Reading a nanobody interface on a PRC-barrel domain

A phenylalanine on a beta strand is the lone aromatic residue in this site, among isoleucines, valines and a scattering of charged side chains. It belongs to a PRC-barrel domain containing protein from Euryarchaeota, and the binder is a nanobody. All structures and binding outcomes here are computer predictions, with nothing measured at the bench.

Target: MKTSDIIGKKVFDINANEVGKVSYIDFDLMDGVVNSIGISIGLMKKKIEIKPEDIKTVGDTIILNISKDEIL

Starting nanobody: QVQLVESGGGLVQPGGSLRLSCVASGFTSSVYTMNWFRQAPGKEREFVAGVFVFLDDTYYADSVKGRFTVSRDDAKNTVYLQMNSLKPEDTGVYYCKRHDYRRGESLWGQGTQVTVSS

Predicted starting complex, target first:
């Protein structure tokens, strides 16, 4: 299991619209908690953060519980 | 109904190995992390290693990298901590912690004692 397996996975919203790709994970070592997950949108410069609770499923892709409009 | 149970602790000489288990029961969420922490007498509890199950990824504290390995057996709802090349400074109570992102809640196990002494 590699620590980078999630980086680059495509992310889709609740309506199956593509949001972007996973770029980074913000992990708190003191509490052992993921604070947020960074998503790259479009042509590389725009990034947003989602919370772990916004994730519906993780497989070959990530599906969110929220719409793309709620993220932006 | 929900619980975490650690096992596998014991007394071992420096350079030895132990394998800890953390068995989870009563949980239904797939969005969680499972982490190992440890606490030596008179010290604060510290992160050792973890698996981000919802990300299929692992992470280690610098002090244990190369010596400790986290693995899991999803069929048994168990996370393991393989500890090799043990040192006296690894002595402490090892705790399993699960954080459930759906509920926003964390649960700790009871702990298992690891003692590294000649």
């Amino acid at each position: 299991m590699k620590t980078s397996d999630i980086i680059g996975k495509k992310v889709f919203d609740i309506n199956a619209n593509e949001v972007g790709k996973v770029s980074y994970i913000d992990f708190d070592l003191m509490d052992g908690v993921v604070n947020s997950i960074g998503i790259s949108i479009g042509l590389m410069k725009k990034k947003i953060e989602i919370k772990p609770e916004d994730i519906k499923t993780v497989g070959d892709t990530i599906i969110l519980n929220i719409s793309k409009d709620e993220i932006l | 109904q929900v619980q975490l149970v650690e096992s596998g602790g014991g007394l071992v000489q420096p350079g030895g190995s132990l394998r800890l288990s953390c068995v989870a029961s009563g949980f239904t969420s797939s969005v969680y992390t499972m982490n190992w922490f440890r606490q030596a007498p008179g010290k604060e509890r510290e992160f050792v290693a973890g698996v981000f199950v919802f990300l299929d990824d692992t992470y280690y504290a610098d002090s244990v990298k190369g010596r400790f390995t986290v693995s899991r057996d999803d069929a048994k709802n168990t996370v393991y901590l393989q500890m090799n090349s043990l040192k006296p400074e690894d002595t402490g109570v090892y705790y399993c912690k699960r954080h459930d992102y759906r509920r926003g809640e964390s649960l700790w196990g009871q702990g298992t004692q690891v003692t590294v002494s000649s």

Numbering runs sequentially along each chain, with no antibody scheme. The phenylalanine is target F27, and binder F47, F52 and Y59 initially rest against it. The binder's CDR2 loop also reaches target I6, I25 and I55, while CDR1 and CDR3 make hydrogen bonds to the target's backbone. Mutations always refer to the binder, and each candidate is compared with the parent, the best design so far.

Q: In CDR2, binder D56 sits near the like charge of target D5, and binder D57 grazes target K2, T3 and S4. In CDR3, Y101 lies against target V33, V34 and P52 and hydrogen-bonds to the V34 backbone. What does D56L/D57L/Y101V do?

A: This candidate is predicted to bind more weakly and is dropped. No reliable pose emerges. Valine probably cannot replace the tyrosine's broad ring, though the leucines may also contribute.

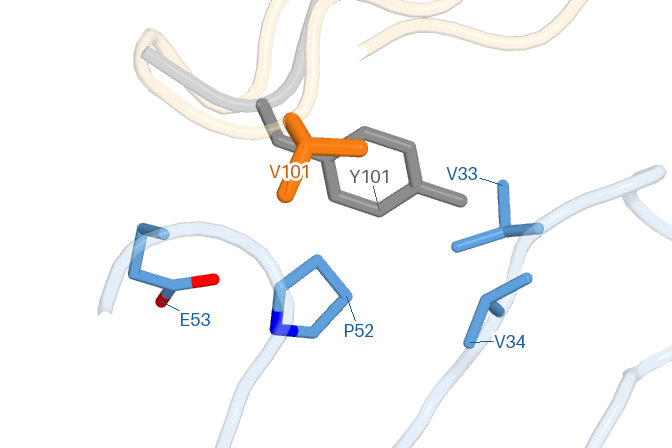
Y101V laid onto the parent's pose near target V33, V34, P52 and E53, with the old side chain gray, the new one orange and target residues blue. Throughout, dashed lines are the polar contacts of just the one model drawn; the text follows the consensus of the predictions, so the two can differ.

Q: Binder N35 in CDR1 hydrogen-bonds to the backbone of target G32, binder R102 does so with target E53 and I55, and binder D57 brushes the target's N-terminus. How does N35D/D57N/R102V fare?

A: The prediction is weaker binding, with no dependable pose, so the parent stays. Aspartate and valine side chains cannot donate hydrogen bonds, which may cost the backbone links.

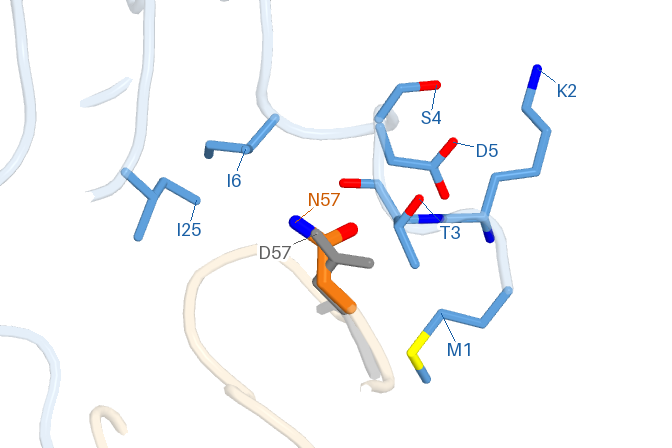
D57N laid onto the parent's pose beside target K2, T3, S4 and D5.

Q: In CDR1, binder V31 only skims target P52 and I55, and binder T33 hydrogen-bonds to the backbone of target G32. Binder D56 still neighbors target D5. What about V31L/T33V/D56Q?

A: It is predicted to bind more tightly and becomes the parent. Binder L31 reaches target E53, binder V33 just grazes target G32, and binder Q56 rests on target V58 and hydrogen-bonds to its backbone. Binder R102 loses its backbone bonds. The added packing may outweigh those losses, but no single mutation can take the credit.

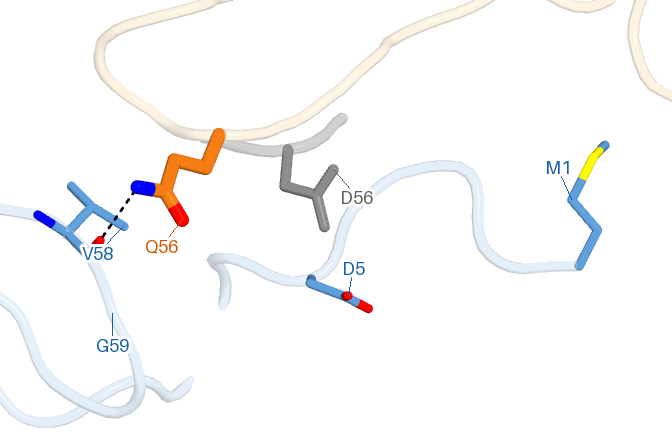
D56Q with target M1, D5, V58 and G59.

Q: Binder N35 holds target G32, while binder Y101 now covers target V34, P52 and E53. What happens with N35Y/Y101L?

A: Binding is predicted to be far weaker, and the pose is uncertain. A tyrosine may be too bulky against the glycine's backbone, and leucine lacks the ring and hydroxyl of Y101. Neither is kept.

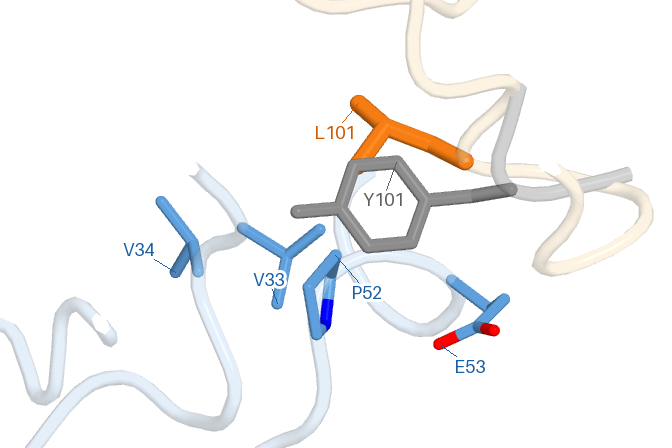
Y101L laid onto the parent's pose near target V33, V34, P52 and E53.

Q: In this parent, binder D57 hydrogen-bonds to target S4 and the backbone of D5 and I6. Binder Y59 leans on target I25, and binder G104 in CDR3 has no steady partner. Where does D57E/Y59F/G104R land?

A: It is predicted to bind about as well as the parent, which stays. Binder E57 keeps hydrogen bonds to target S4 and I6 and adds packing on I6 and I25. Binder F59 spreads over target I25, F27 and V34, and binder R104 hardly reaches target E53. Binder F52 leaves target F27, so gains and losses may cancel.

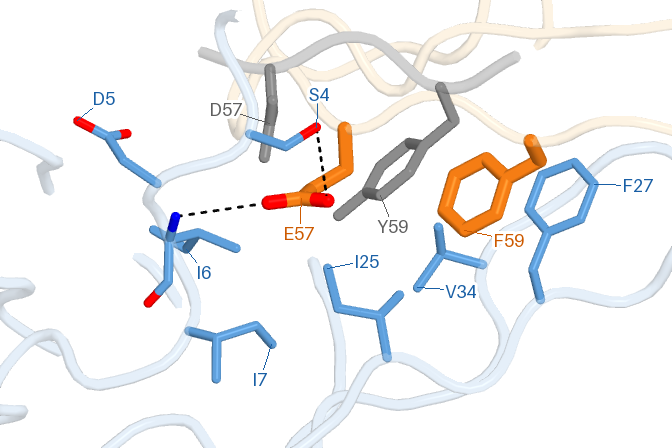
D57E and Y59F with target S4, I6, I25, F27 and V34.

Q: Binder L55 in CDR2 touches target I6, binder D57 bonds to target S4 through I6, and binder Y59 meets target I25. What comes of L55M/D57E/Y59F?

A: Predicted binding is essentially unchanged, and so is the parent. Binder M55 extends to target I6, I37 and I55, binder E57 lies on target I6 and I25, and binder F59 covers target I25 and F27. Binder F54 trades target V34 and P52 for T57 and V58. The packing seems to be rearranged without net benefit.

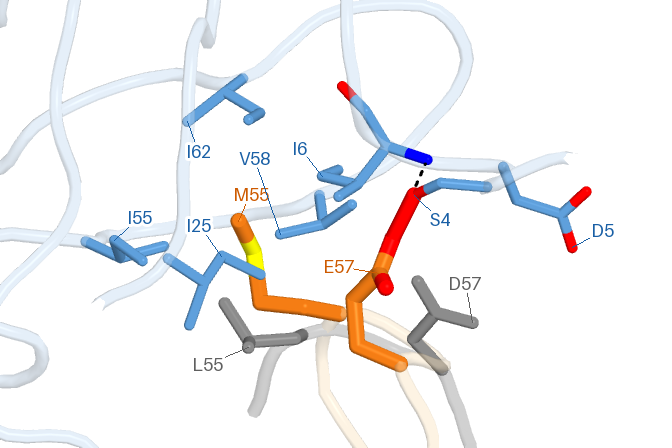
D57E and L55M with target S4, I6, I25 and I55.

Q: Binder K97 in CDR3 hydrogen-bonds to the backbone of target D31, binder Y101 to that of target V34, and binder D57 to the N-terminal loop. What is the effect of D57S/K97R/Y101A?

A: Much weaker binding is predicted, without a trustworthy pose, and the candidate is discarded. Alanine removes nearly all of the tyrosine's surface, a plausible cause, although the other mutations cannot be cleared.

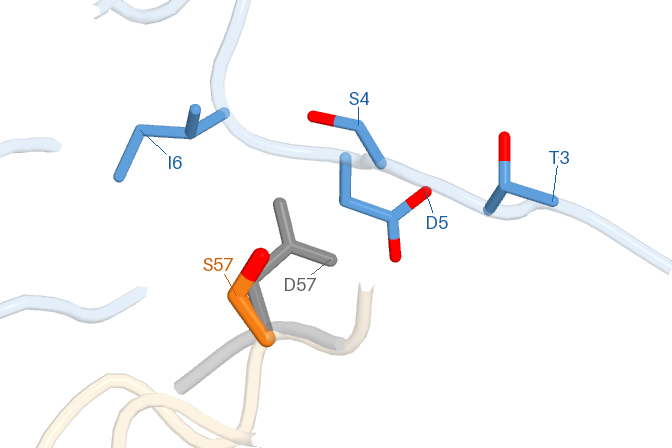
D57S laid onto the parent's pose beside target T3, S4, D5 and I6.

Q: With binder D57 bonded to target S4 through I6 and binder Y59 against target I25, what does D57E/Y59F do alone?

A: The pair is predicted to bind much as the parent does and is not adopted. Binder E57 exchanges hydrogen bonds for packing on target I6 and I25, and binder F59 adds target F27. Since adding G104R or L55M gives the same outcome, neither appears to matter much in this setting.

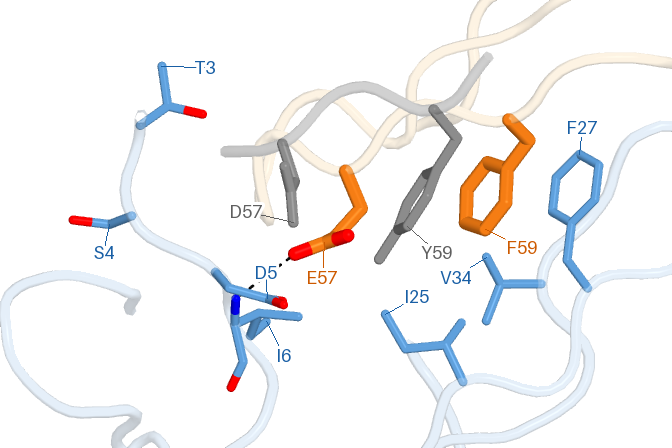
D57E and Y59F with target S4, D5, I6, I25 and F27.

Q: Binder L31 rests on target E53, and binder Y101 on target V34, P52 and E53. How does L31V/Y101R compare?

A: It is predicted to bind far more weakly, with no convincing pose, and the parent stands. Arginine might seem suited to target E53, but it probably replaces the ring's packing poorly. Each candidate lacking Y101 has lost ground, always alongside other mutations.

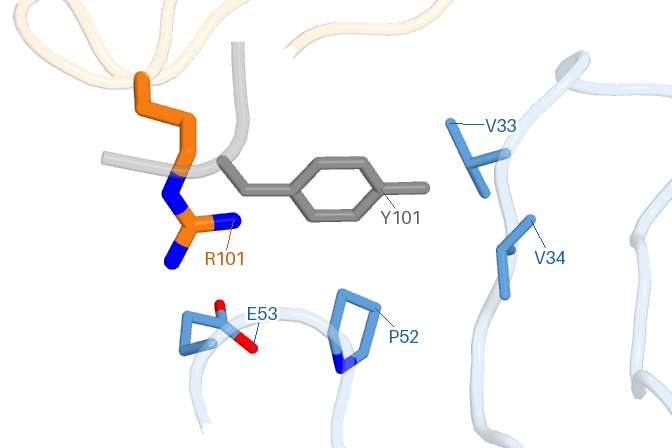
Y101R laid onto the parent's pose near target V33, V34, P52 and E53.

Q: Binder F54 sits on target V34, P52 and I55, binder L55 on target I6, and binder Q56 on target V58, with a backbone hydrogen bond. What follows from F54L/L55I/Q56D?

A: Weaker binding is predicted, so the mutations are left behind. Positions 54 and 55 stay hydrophobic, which hints that shape matters, but without a firm pose the cause is unclear.

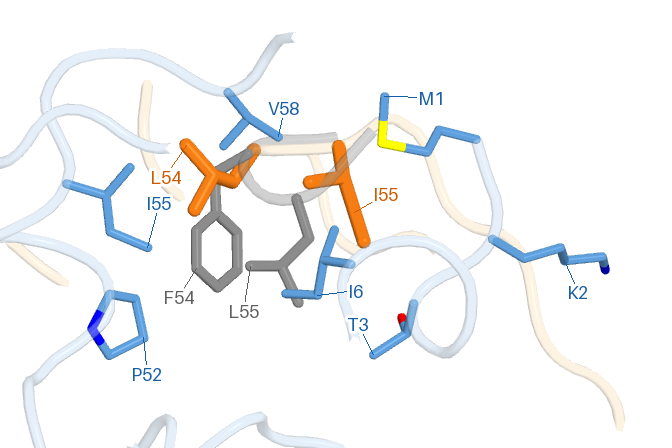
L55I and F54L with target I6, P52, I55 and V58.

Q: Again binder F54 covers target V34, P52 and I55, binder L55 touches target I6, and binder D57 bonds to the N-terminal loop. What does F54I/L55M/D57E bring?

A: This candidate is predicted to bind far more tightly and takes over as parent. Binder I54 moves to target V58, binder M55 lies among target I6, I25 and I37, and binder E57 packs against target I6 and I25. Binder V33 gains target F27, while binder Q56 loses its hydrogen bond. L55M and D57E made no difference when joined by Y59F, which points toward F54I without isolating it. The smaller isoleucine may let the loop settle onto the target's aliphatic patch.

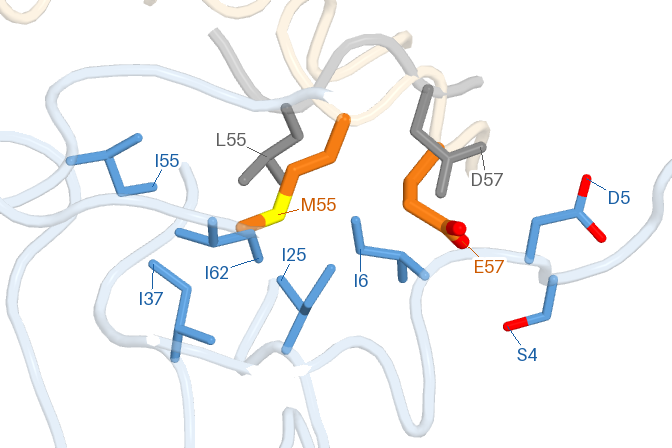
L55M and D57E with target S4, I6, I25 and I37.

Q: Now binder V33 touches target F27, binder I54 touches target V58, and binder M55 touches target I6, I25 and I37. What happens with V33D/I54L/M55L?

A: Predicted binding is much weaker, and the parent is retained. The pose shifts, with binder D33 only skirting target G32 and V34, and binder F47 leaving target F27. Binder L54 moves to target V34, I37, P52 and I55, and binder L55 to target I25 and V34. A charge beside the aromatic ring is probably unwelcome, and the leucines may seat the loop differently.

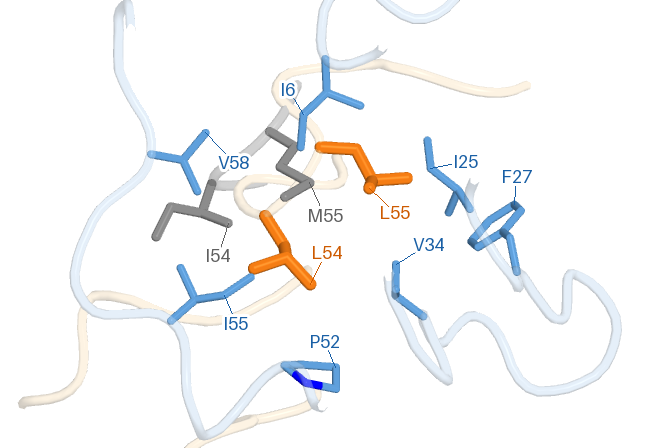
M55L and I54L with target I6, I25, V34, P52, I55 and V58.

Q: Binder Q56 no longer has a steady partner, and binder Y59 rests on target F27. What does Q56D/Y59F do?

A: Tighter binding is predicted, making this the new parent. Binder F59 covers both target I25 and F27, while binder D56 just brushes target K2. Losing the hydroxyl may suit this nonpolar surface, and the aspartate may gain from the nearby lysine. Y59F brought no net gain in earlier combinations, so any benefit seems to depend on context.

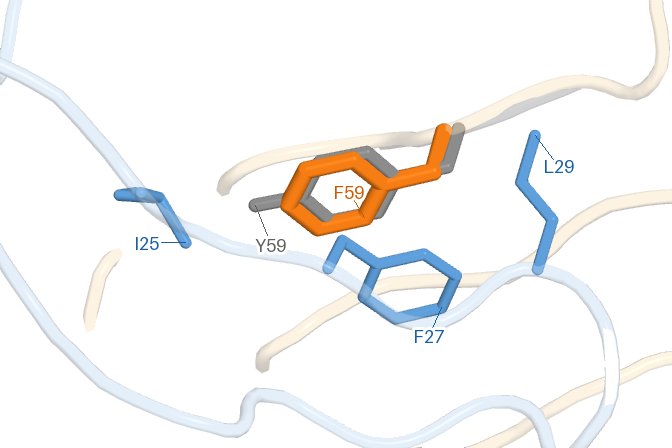
Y59F with target I25, F27 and L29.

Q: Binder D56 grazes target K2, binder F59 spans target I25 and F27, and binder K97 bonds to the backbone of target D31. How does D56I/F59L/K97R turn out?

A: It is predicted to bind much more weakly and is set aside. Binder I56 finds target M1, and binder R97 bonds to the backbone of target D31 and G32. However, binder L59 keeps only target F27, and binder V33 loses that ring. The new contacts apparently fail to repay the thinner hydrophobic packing.

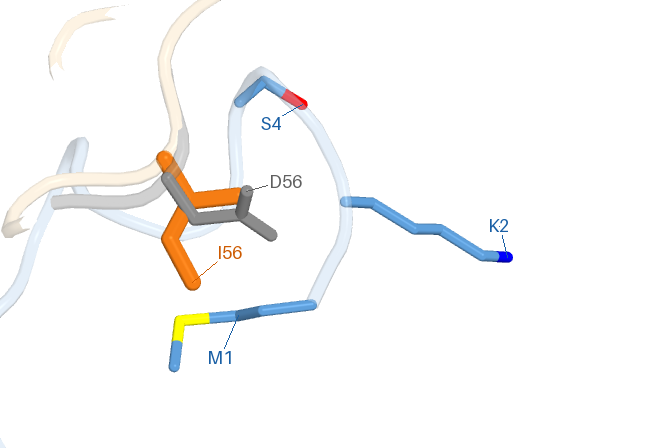
D56I with target M1, K2 and S4.

Q: Binder I54 meets target V58, and binder F59 meets target I25 and F27. What about I54V/F59E?

A: The prediction is for far weaker binding, with no reliable pose, so the parent holds. Glutamate would put a charge on a nonpolar surface, and valine may be too short to reach target V58.

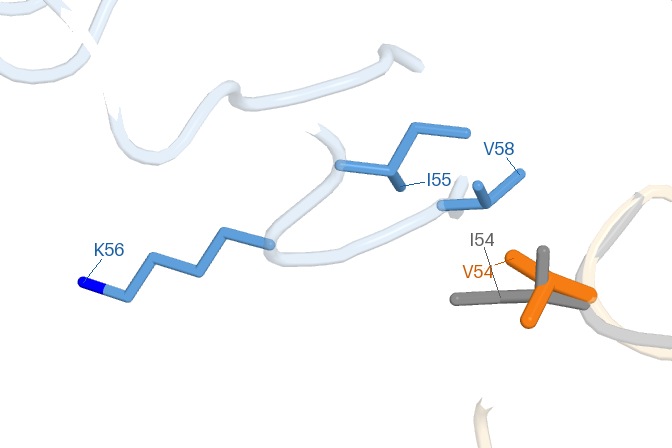
I54V laid onto the parent's pose near target I55, K56 and V58.

Q: Binder I54 is on target V58, binder M55 on target I6, I25 and I37, and binder F59 on target I25 and F27. What if I54F/M55L/F59Y restores the starting residues?

A: Binding is predicted to weaken greatly, and the reversions are rejected. Binder F54 returns to target P52 and I55, binder L55 falls short of target I37, and binder Y59 loses target I25. Binder V33 also leaves target F27. This suggests that the parent's CDR2 residues fit well as a set.

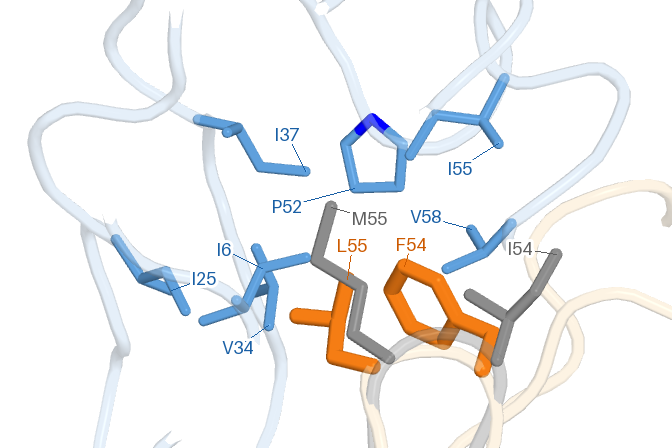
M55L and I54F with target I6, I25, I37, P52, I55 and V58.

Q: Binder M55 and E57 share target I6 and I25, with M55 also reaching target I37, and binder F59 bridges target I25 and F27. What is the result of M55I/E57D/F59Y?

A: This candidate is predicted to bind more weakly and goes no further. Binder I55 swaps target I37 for V58, binder D57 only skims target T3 and I25, and binder Y59 touches just target F27. Shorter side chains at 55 and 57 probably cover the isoleucines less well.

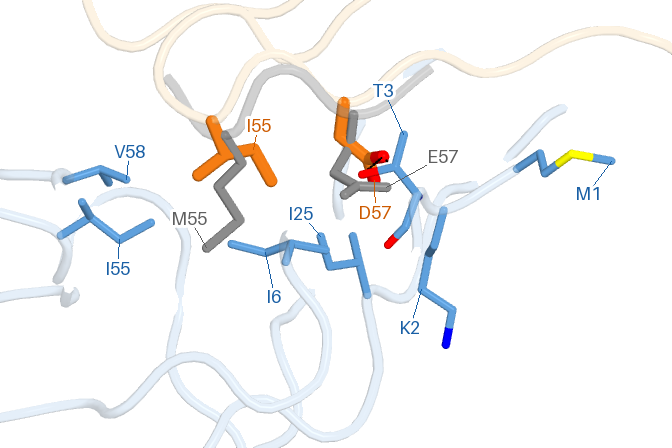
M55I and E57D with target T3, I6, I25 and V58.

Q: Binder F59 lies across target I25 and F27, and binder R102 again bonds to the backbone of target E53 and I55. How does F59V/R102H do?

A: Weaker binding is predicted, leaving the parent in place. Binder V59 retains only target F27, and binder H102 makes no lasting contact. Both probably lack the reach of the residues they replace.

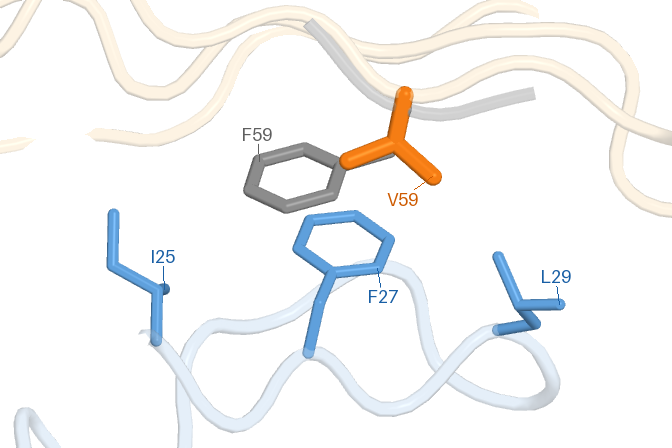
F59V with target I25, F27 and L29.

Q: Binder I54 touches target V58, binder D56 lightly meets target K2, and binder F59 covers target I25 and F27. What does I54K/D56Y/F59W do?

A: It is predicted to bind far more weakly and is not kept. Binder K54 runs along target I55, T57 and V58 and bonds to the K56 backbone, binder Y56 meets target M1, and binder W59 still covers target I25 and F27. Binder V33 and F37 lose target F27 and D31, respectively. The contacts alone do not explain so large a drop, though a charge against nonpolar residues may contribute.

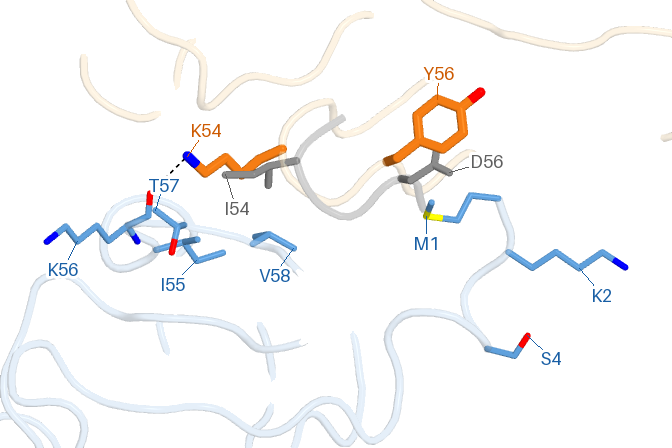
I54K and D56Y with target M1, K2, I55, K56, T57 and V58.

The best design overall is the parent produced by Q56D/Y59F. It carries V31L/T33V/F54I/L55M/D57E/Y59F relative to the start, with position 56 back at aspartate. It is predicted to bind far more tightly than the starting nanobody, through a confidently modelled interface.

Final nanobody: QVQLVESGGGLVQPGGSLRLSCVASGFTSSLYVMNWFRQAPGKEREFVAGVFVIMDETFYADSVKGRFTVSRDDAKNTVYLQMNSLKPEDTGVYYCKRHDYRRGESLWGQGTQVTVSS

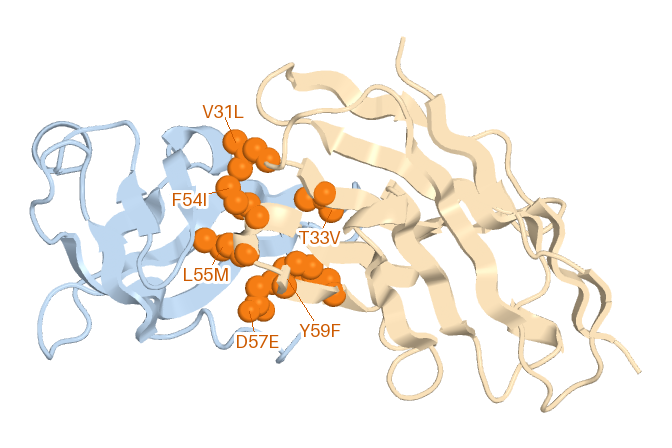
The whole final complex, with the target pale blue, the binder pale orange and side chains that differ from the start shown as orange spheres.

The predictions favor a binder that covers the target's hydrophobic strands with closely fitted side chains. In CDR2, that means isoleucine at 54 against target V58, a long, flexible methionine at 55 among target I6, I25 and I37, glutamate at 57 lying along target I6 and I25, and phenylalanine at 59 across target I25 and F27. Binder V33 and framework F47 complete the cover of target F27, binder F52 meets target V34 and I55, and binder L31 rests on target P52.

They also favor keeping hydrogen bonds to the target's backbone: binder N35 to target G32, binder K97 to target D31, binder R102 to target E53 and I55, and binder Y101 to target V34, with its ring against target V34, P52 and E53.

The changes to avoid are replacing Y101, placing charges at binder positions 33, 54 or 59, shrinking F59, and putting large hydrophobic residues at 56. Each appears only in candidates predicted to bind more weakly, though always with other mutations, so these are patterns and not isolated effects.